# Mutating a minibinder against a Sel1 repeat protein

Our target is a Sel1 repeat family protein from Alteromonadaceae: MDFSKLKKMLLVAAVSALPALSFAQDVEVITVEGGEGPILSRNQQEYSLAVEQAMLALHAKNYESSYRLLTKGARFGNKQSQFYLAMSYFNGWGTEIDNKQGWLWLNVAMEARNSQWNHSFKKIADAIPEEIQTAWQADVAHHIETYGAQATEHNCKRYRPTGSSITEIICEREFDGS

Our starting binder has 63 residues: EEDLEGMSISELQKLKMKYTKKRDKKAASDDDDDDDEDEIFELLLMIIKIKFMIMKKEEKEKQ

Folding the sequences together gives this model.
């Protein structure tokens, strides 16, 4: 039924046919198509600890540590980590300023929605020319495909808090028992 | 607030540097409060706008 996975593996296998020692390369190609791929965290404790440590480092202004830890959480698919990784790229916190990386991660984070993030997104989108947003659209789509909720086994659910006119979207990963 | 379109590329680069230094100084401060976070965000937005205005003017000079 879904032959797209098989075709991807066949393309990787064709590349590996030339060198006899390409077995590790096949695994790497599957996980790093044009960059680092998502990390499927082993359990809830590993996931939650990474996110907590990232936010503690960020609040302490330990930016080199927060950037590294936020990147780990973002690769797990954690939306808070993805949002603050985007802010780290826009502000140069622990990394060089990179508005494109900021925009890519912000768009992945915005699969979750709340009033604060909606406001931040709108303001940043208004600051970036429409032609630049159009030029980056394919890269945004690829980033979402790679690190988004579907790729990282997060379930996003809509809800409307009581007394609010604003619908929120919360994305959570459900951990199965070992 | 400032008229970015009326500024030269050299003036825009100086303004971008000024705002970047201001943001970095506020981000390094230990006296964070809600007003500082809002100001950091507004400086971020202005720096983004200036970068793209420079790119627009550079493209026009290339023509």

Let's look at the site. The binder's second helix lies across a largely hydrophobic target surface that includes Phe90, Ile124, Ala127, Ile128, Pro129 and Ile132. Its first helix and the following loop make polar contacts around the target's Lys61, Tyr63 and Asn91.

Nothing here comes from the bench: the structures and all changes in binding are computed. We compare each variant with the running best, the design it is made from.

## Ala27Ile

Our first mutation puts isoleucine in place of Ala27, a first-helix residue whose backbone hydrogen-bonds to the target's Lys61 and Tyr63. Predicted binding is much weaker. Ile27 rests against Tyr63 but loses that hydrogen bond, and binder Arg23 loses its bond to the backbone of target Phe90. The bulky branch probably disturbs this polar region.

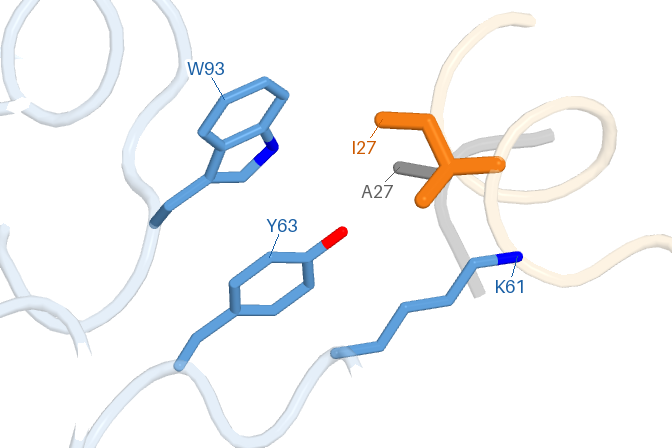
Ala27Ile, with the old side chain gray, the new one orange, and the target's Lys61, Tyr63 and Trp93 blue. Throughout, dashed lines are the polar contacts of just the one model drawn; the discussion ignores those that don't recur across predictions.

## Asp24Thr and Met55Phe

Now we change Asp24 in the first helix and Met55 in the second, neither in steady contact with the target. The variant is predicted to bind much more weakly, and it cannot be placed reliably. The contacts offer no explanation.

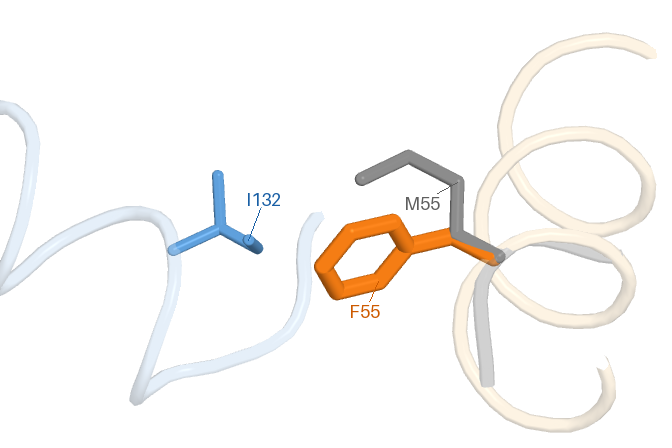
Met55Phe near target Ile132, with the variant laid onto the earlier pose.

## Ile48Val

Ile48, in the second helix, sits against the target's Phe90 and Ala127. Valine is one carbon smaller. The result is far weaker predicted binding, with no trustworthy binding geometry. Presumably the side chain needs that extra reach to meet the hydrophobic surface.

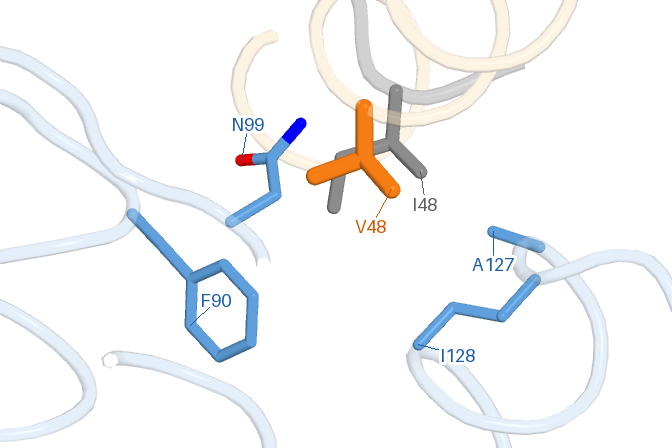
Ile48Val among the target's Phe90, Asn99, Ala127 and Ile128.

## Asp32His

In the binder's loop, Asp32 forms a salt bridge with target Lys61. What does histidine do here? It weakens predicted binding. His32 only grazes the target's Lys7 and Lys61, and the binder's Arg23 and Ala27 each lose a hydrogen bond. In this design, the salt bridge may help steady the neighboring polar contacts.

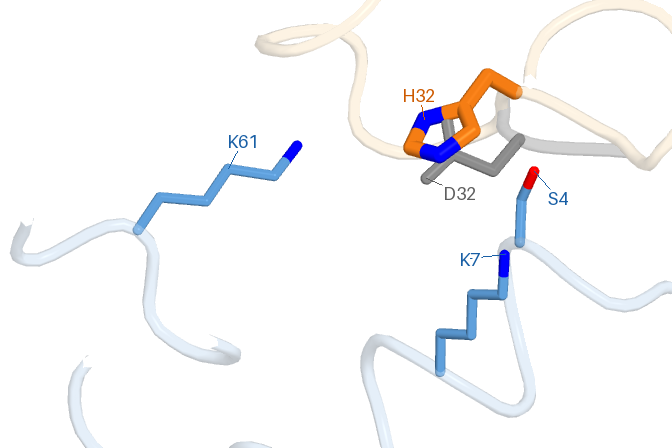
Asp32His near the target's Ser4, Lys7 and Lys61, with the old binder laid onto the new pose.

## Ala28Glu and Phe41Asn

Ala28, in the first helix, has no steady partner, while Phe41, in the second, lies against the target's Ser120, Lys123 and Ile124. With glutamate and asparagine in their places, predicted binding is much weaker and the placement uncertain. Losing the hydrophobic ring is a plausible cause, though we cannot separate the mutations.

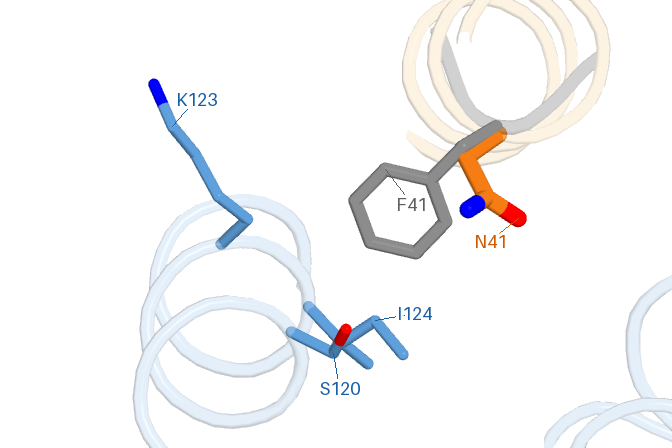
Phe41Asn by the target's Ser120, Lys123 and Ile124, with the variant laid onto the earlier pose.

## Ala27Ser and Leu45Val

Still working from the starting design, we put serine at Ala27, whose backbone bonds to target Lys61 and Tyr63, and valine at second-helix Leu45, which touches target Lys123 and Ile124. Predicted binding becomes much stronger, and this is our new running best.

Ser27 keeps the backbone bond to Tyr63, and both touches and hydrogen-bonds to target Trp93. Binder Lys26 takes over the bond to Lys61, and binder Arg23 trades its bonds to the target backbone for one to the side chain of target Asn91. Val45 touches only Lys123, which gains a salt bridge with binder Glu42. A small hydroxyl group may suit the polar region, but either mutation could drive the gain.

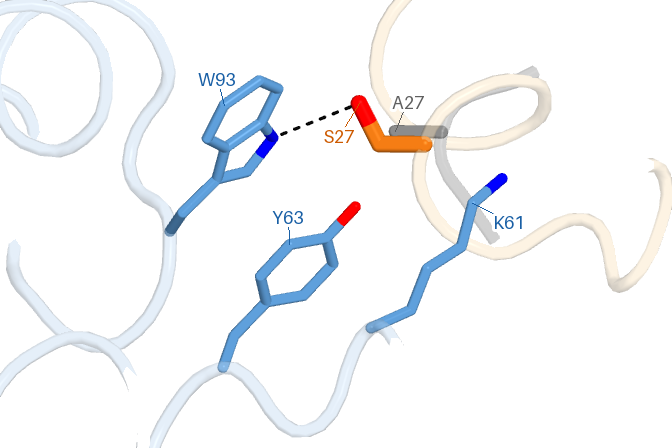
Ala27Ser beside the target's Lys61, Tyr63 and Trp93.

## Arg23Gln and Ile40Ser

Arg23 leans on target Asn91 as well as bonding to it, and second-helix Ile40 brushes target Asn91 and Trp93. Switching them to glutamine and serine gives weaker predicted binding. Gln23 keeps the hydrogen bond, but Ser40 has no steady contact, and the binder's Lys26 and Ser27 lose their hydrogen bonds. Either original side chain may help hold that network in place.

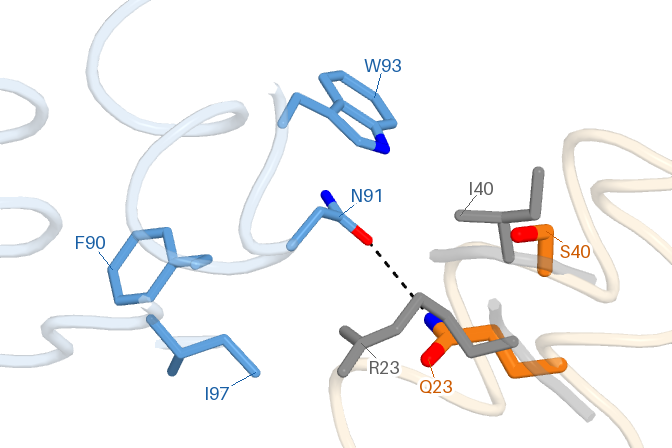
Arg23Gln and Ile40Ser with the target's Phe90, Asn91, Trp93 and Ile97.

## Ile48Lys and Phe52Tyr

Lysine replaces Ile48, opposite target Phe90 and Ala127. A helical turn away, tyrosine replaces Phe52, which meets the target's Ile128, Pro129, Ile132 and Trp136. Binding is predicted to be far weaker, and no dependable arrangement emerges. Burying lysine's charge is a likely cost, though this pair alone cannot show that.

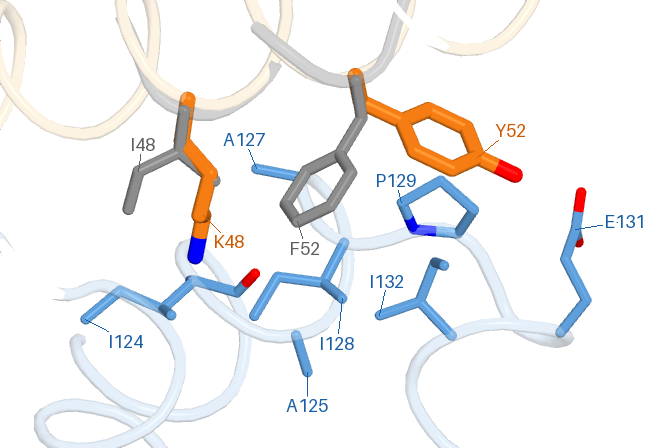
Ile48Lys and Phe52Tyr near the target's Ile124, Ala127, Ile128, Pro129 and Ile132, with the variant laid onto the earlier pose.

## Leu44Asn

Leu44 lies on the second helix against the target's Phe90 and Asn91. Asparagine is similar in size, but polar. This single mutation greatly weakens predicted binding and leaves the binder's position unresolved. We can infer that the ring of Phe90 prefers a nonpolar partner.

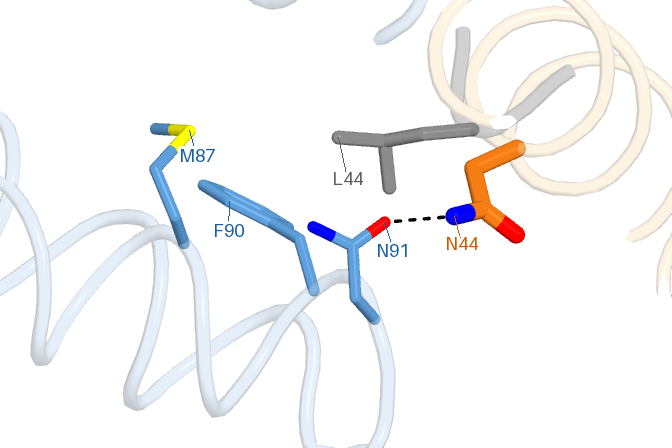
Leu44Asn facing the target's Met87, Phe90 and Asn91.

## Ser27Glu and Glu42Gln

Here glutamate replaces Ser27, which bonds to target Tyr63 and Trp93, and glutamine replaces second-helix Glu42, the partner of target Lys123. Predicted binding comes out weaker. Glu27 still engages Trp93, but its backbone bonds to target Lys61 instead of Tyr63, and Gln42 loses the salt bridge. Crowding at 27, the missing charge at 42, or both could be responsible.

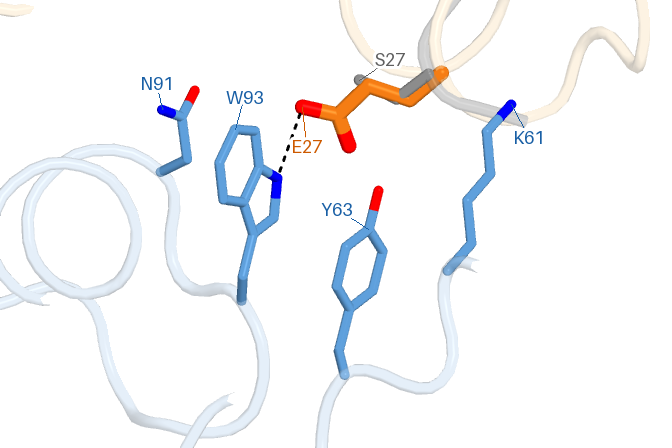
Ser27Glu among the target's Lys61, Tyr63, Asn91 and Trp93, with the old binder laid onto the new pose.

## Ile48Leu

We return to Ile48, against target Phe90 and Ala127, and try its isomer, leucine. Predicted binding is stronger, so Leu48 joins Ser27 and Val45 in the running best. It keeps both contacts and also reaches the target's Asn99 and Ile124. Binder Lys51 now meets Asn99 too, and binder Ser27 settles against target Tyr63. Branching farther from the backbone seems to fit this surface better.

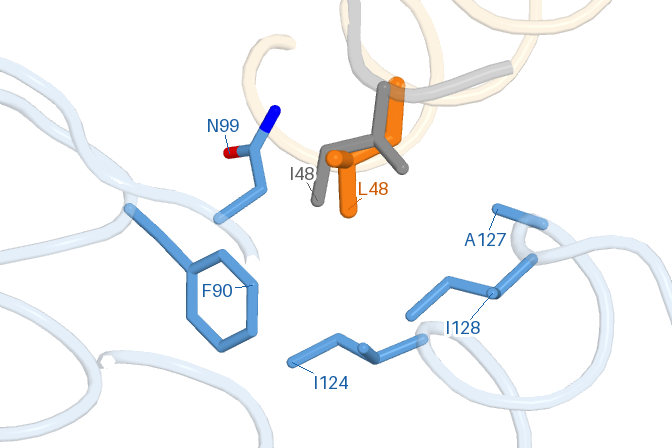
Ile48Leu among the target's Phe90, Asn99, Ile124, Ala127 and Ile128.

## Ile40Pro and Phe52Gln

In the running best, Ile40 touches target Trp93, and Phe52 covers target Ile128, Pro129 and Ile132. With proline and glutamine there, we get much weaker predicted binding and no reliable complex. Proline may distort the helix, and glutamine may be too polar for that patch.

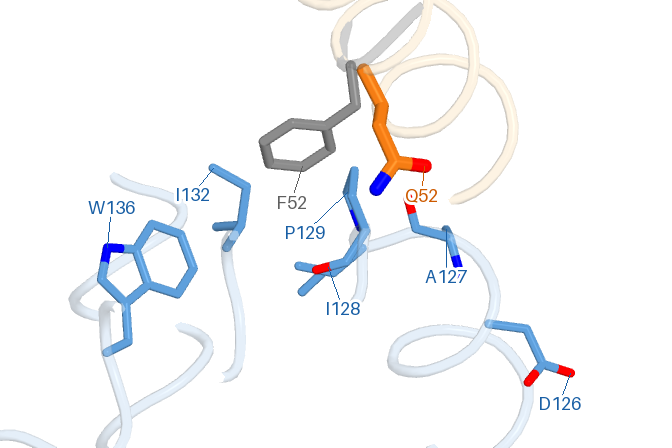
Phe52Gln near the target's Ile128, Pro129, Ile132 and Trp136, with the variant laid onto the earlier pose.

## Asp32Asn and Phe52Tyr

Loop residue Asp32, by now without a steady partner, becomes asparagine. Phe52, over target Ile128, Pro129 and Ile132, becomes tyrosine. Predicted binding is about the same, so the running best stands. Asn32 skims target His59 and Lys61, and Tyr52 keeps the ring's contacts. Tyrosine looks tolerated, which points toward lysine as the problem in the earlier pairing.

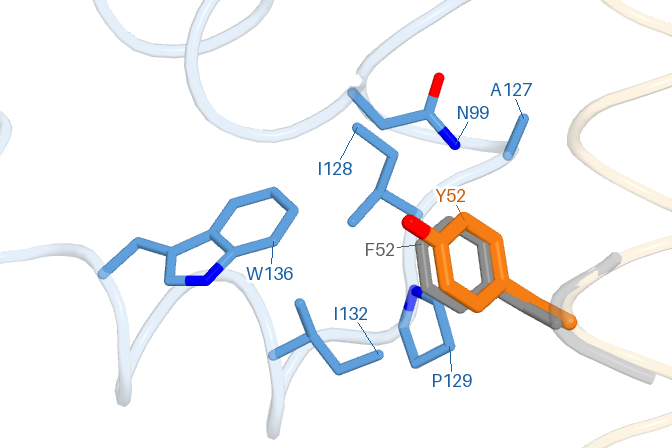
Phe52Tyr with target residues including Ile128, Pro129, Ile132 and Trp136.

## Phe41Leu and Glu59Lys

Leucine replaces Phe41, now touching the target's Met87, Ser120, Lys123 and Ile124. Farther along that helix, lysine replaces Glu59, which has no steady contact. Predicted binding hardly moves, and we keep neither. Lys59 stays free, while Leu41 retains all those partners except Met87, and binder Glu37 gains hydrogen bonds to target Tyr84 and Gln116. Hydrophobicity may matter more than aromaticity at 41.

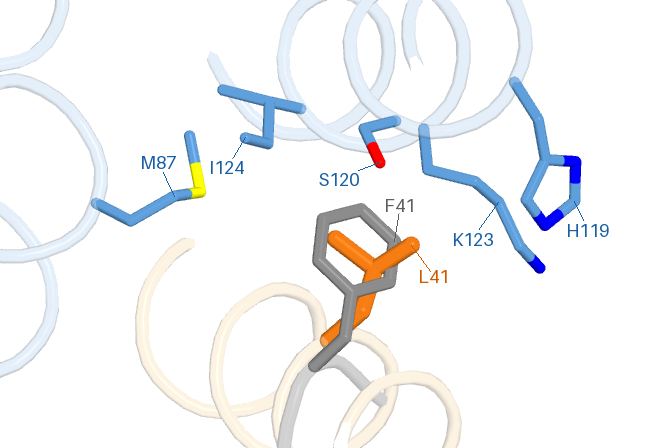
Phe41Leu by the target's Met87, His119, Ser120, Lys123 and Ile124.

## Asp38Glu

Asp38, early in the second helix, has no steady target partner. Lengthening it to glutamate leaves predicted binding essentially unchanged, and the running best stays. Glu38 finds no partner either. The salt bridge from binder Glu42 to target Lys123 disappears, suggesting that it is dispensable.

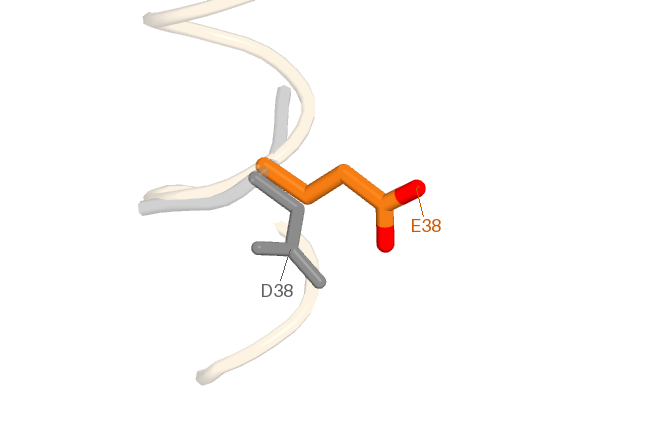
Asp38Glu, with no target residue close enough to draw.

## Glu37Trp and Leu48Phe

On the second helix, tryptophan replaces the unengaged Glu37, and phenylalanine replaces Leu48, which meets target Phe90, Asn99, Ile124 and Ala127. This variant has weaker predicted binding, even though Trp37 reaches the target's Leu58, His59 and Tyr84. Phe48 loses Ala127, and binder Lys51 loses Asn99. The ring may be too bulky at 48, but tryptophan could share the blame.

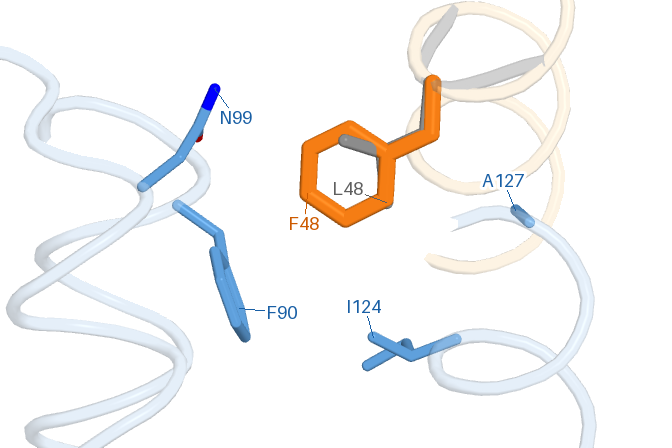
Leu48Phe among the target's Phe90, Asn99, Ile124 and Ala127, with the old binder laid onto the new pose.

## Ser8Thr and Asp32Asn

These are conservative mutations at two loop positions, neither in steady contact with the target. Predicted binding holds level, and neither is carried forward. Thr8 remains unengaged and Asn32 only brushes target Lys61, so both positions appear peripheral in this design.

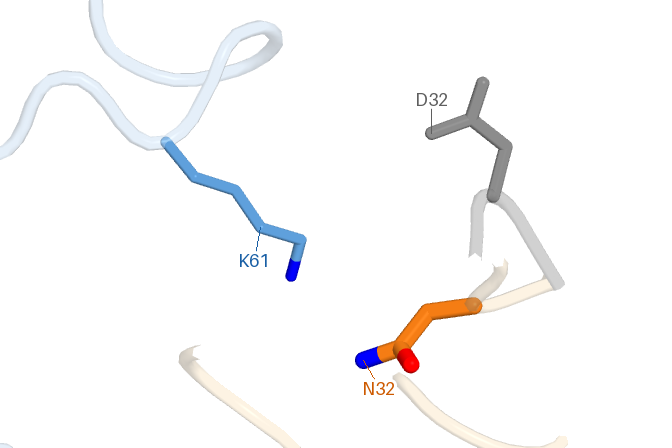
Asp32Asn beside target Lys61.

## Phe52Met

Methionine offers a flexible, nonpolar chain where Phe52 lays its ring over target Ile128, Pro129 and Ile132. Predicted binding is far weaker. Met52 keeps Ile128 and Pro129 but loses Ile132, and the binder's distant Arg23 and Ser27 lose contacts too. A broad, rigid ring may help seat the whole binder.

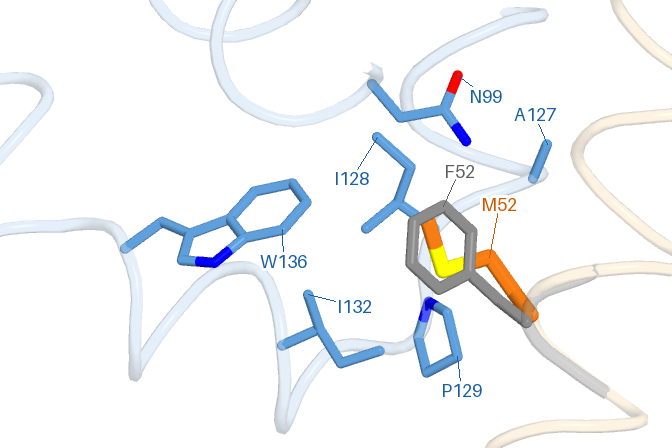
Phe52Met near the target's Ile128, Pro129, Ile132 and Trp136, with the old binder laid onto the new pose.

## Ala27Ser, Leu45Val and Ile48Leu together

Our best design overall carries these three mutations. Its interface is confidently modelled, and its predicted binding is much stronger than at the start.

Here is its sequence: EEDLEGMSISELQKLKMKYTKKRDKKSASDDDDDDDEDEIFELLVMILKIKFMIMKKEEKEKQ

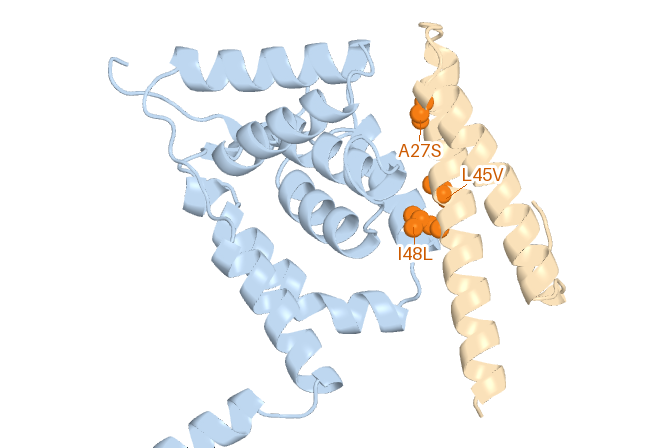
The final complex, with the target pale blue, the binder pale orange, and the side chains changed by Ala27Ser, Leu45Val and Ile48Leu as orange spheres.

So what does this target want? The predictions favor a hydrophobic stripe along the binder's second helix. That means phenylalanine or leucine at 41, and leucine at 44 against target Phe90. At 48, shape matters: leucine beats isoleucine, and valine falls far behind. At 52, they favor an aromatic ring, phenylalanine or tyrosine, over target Ile128, Pro129 and Ile132.

On the first helix, they favor hydrogen bonds to the target's Lys61, Tyr63, Asn91 and Trp93, with arginine at binder position 23 and a small serine at 27. The evidence for both comes from paired mutations, and serine shares its credit with Val45.

They argue against polar or charged replacements in the stripe, methionine at 52 and large side chains at 27, and, less certainly, against a ring at 48 or proline at 40.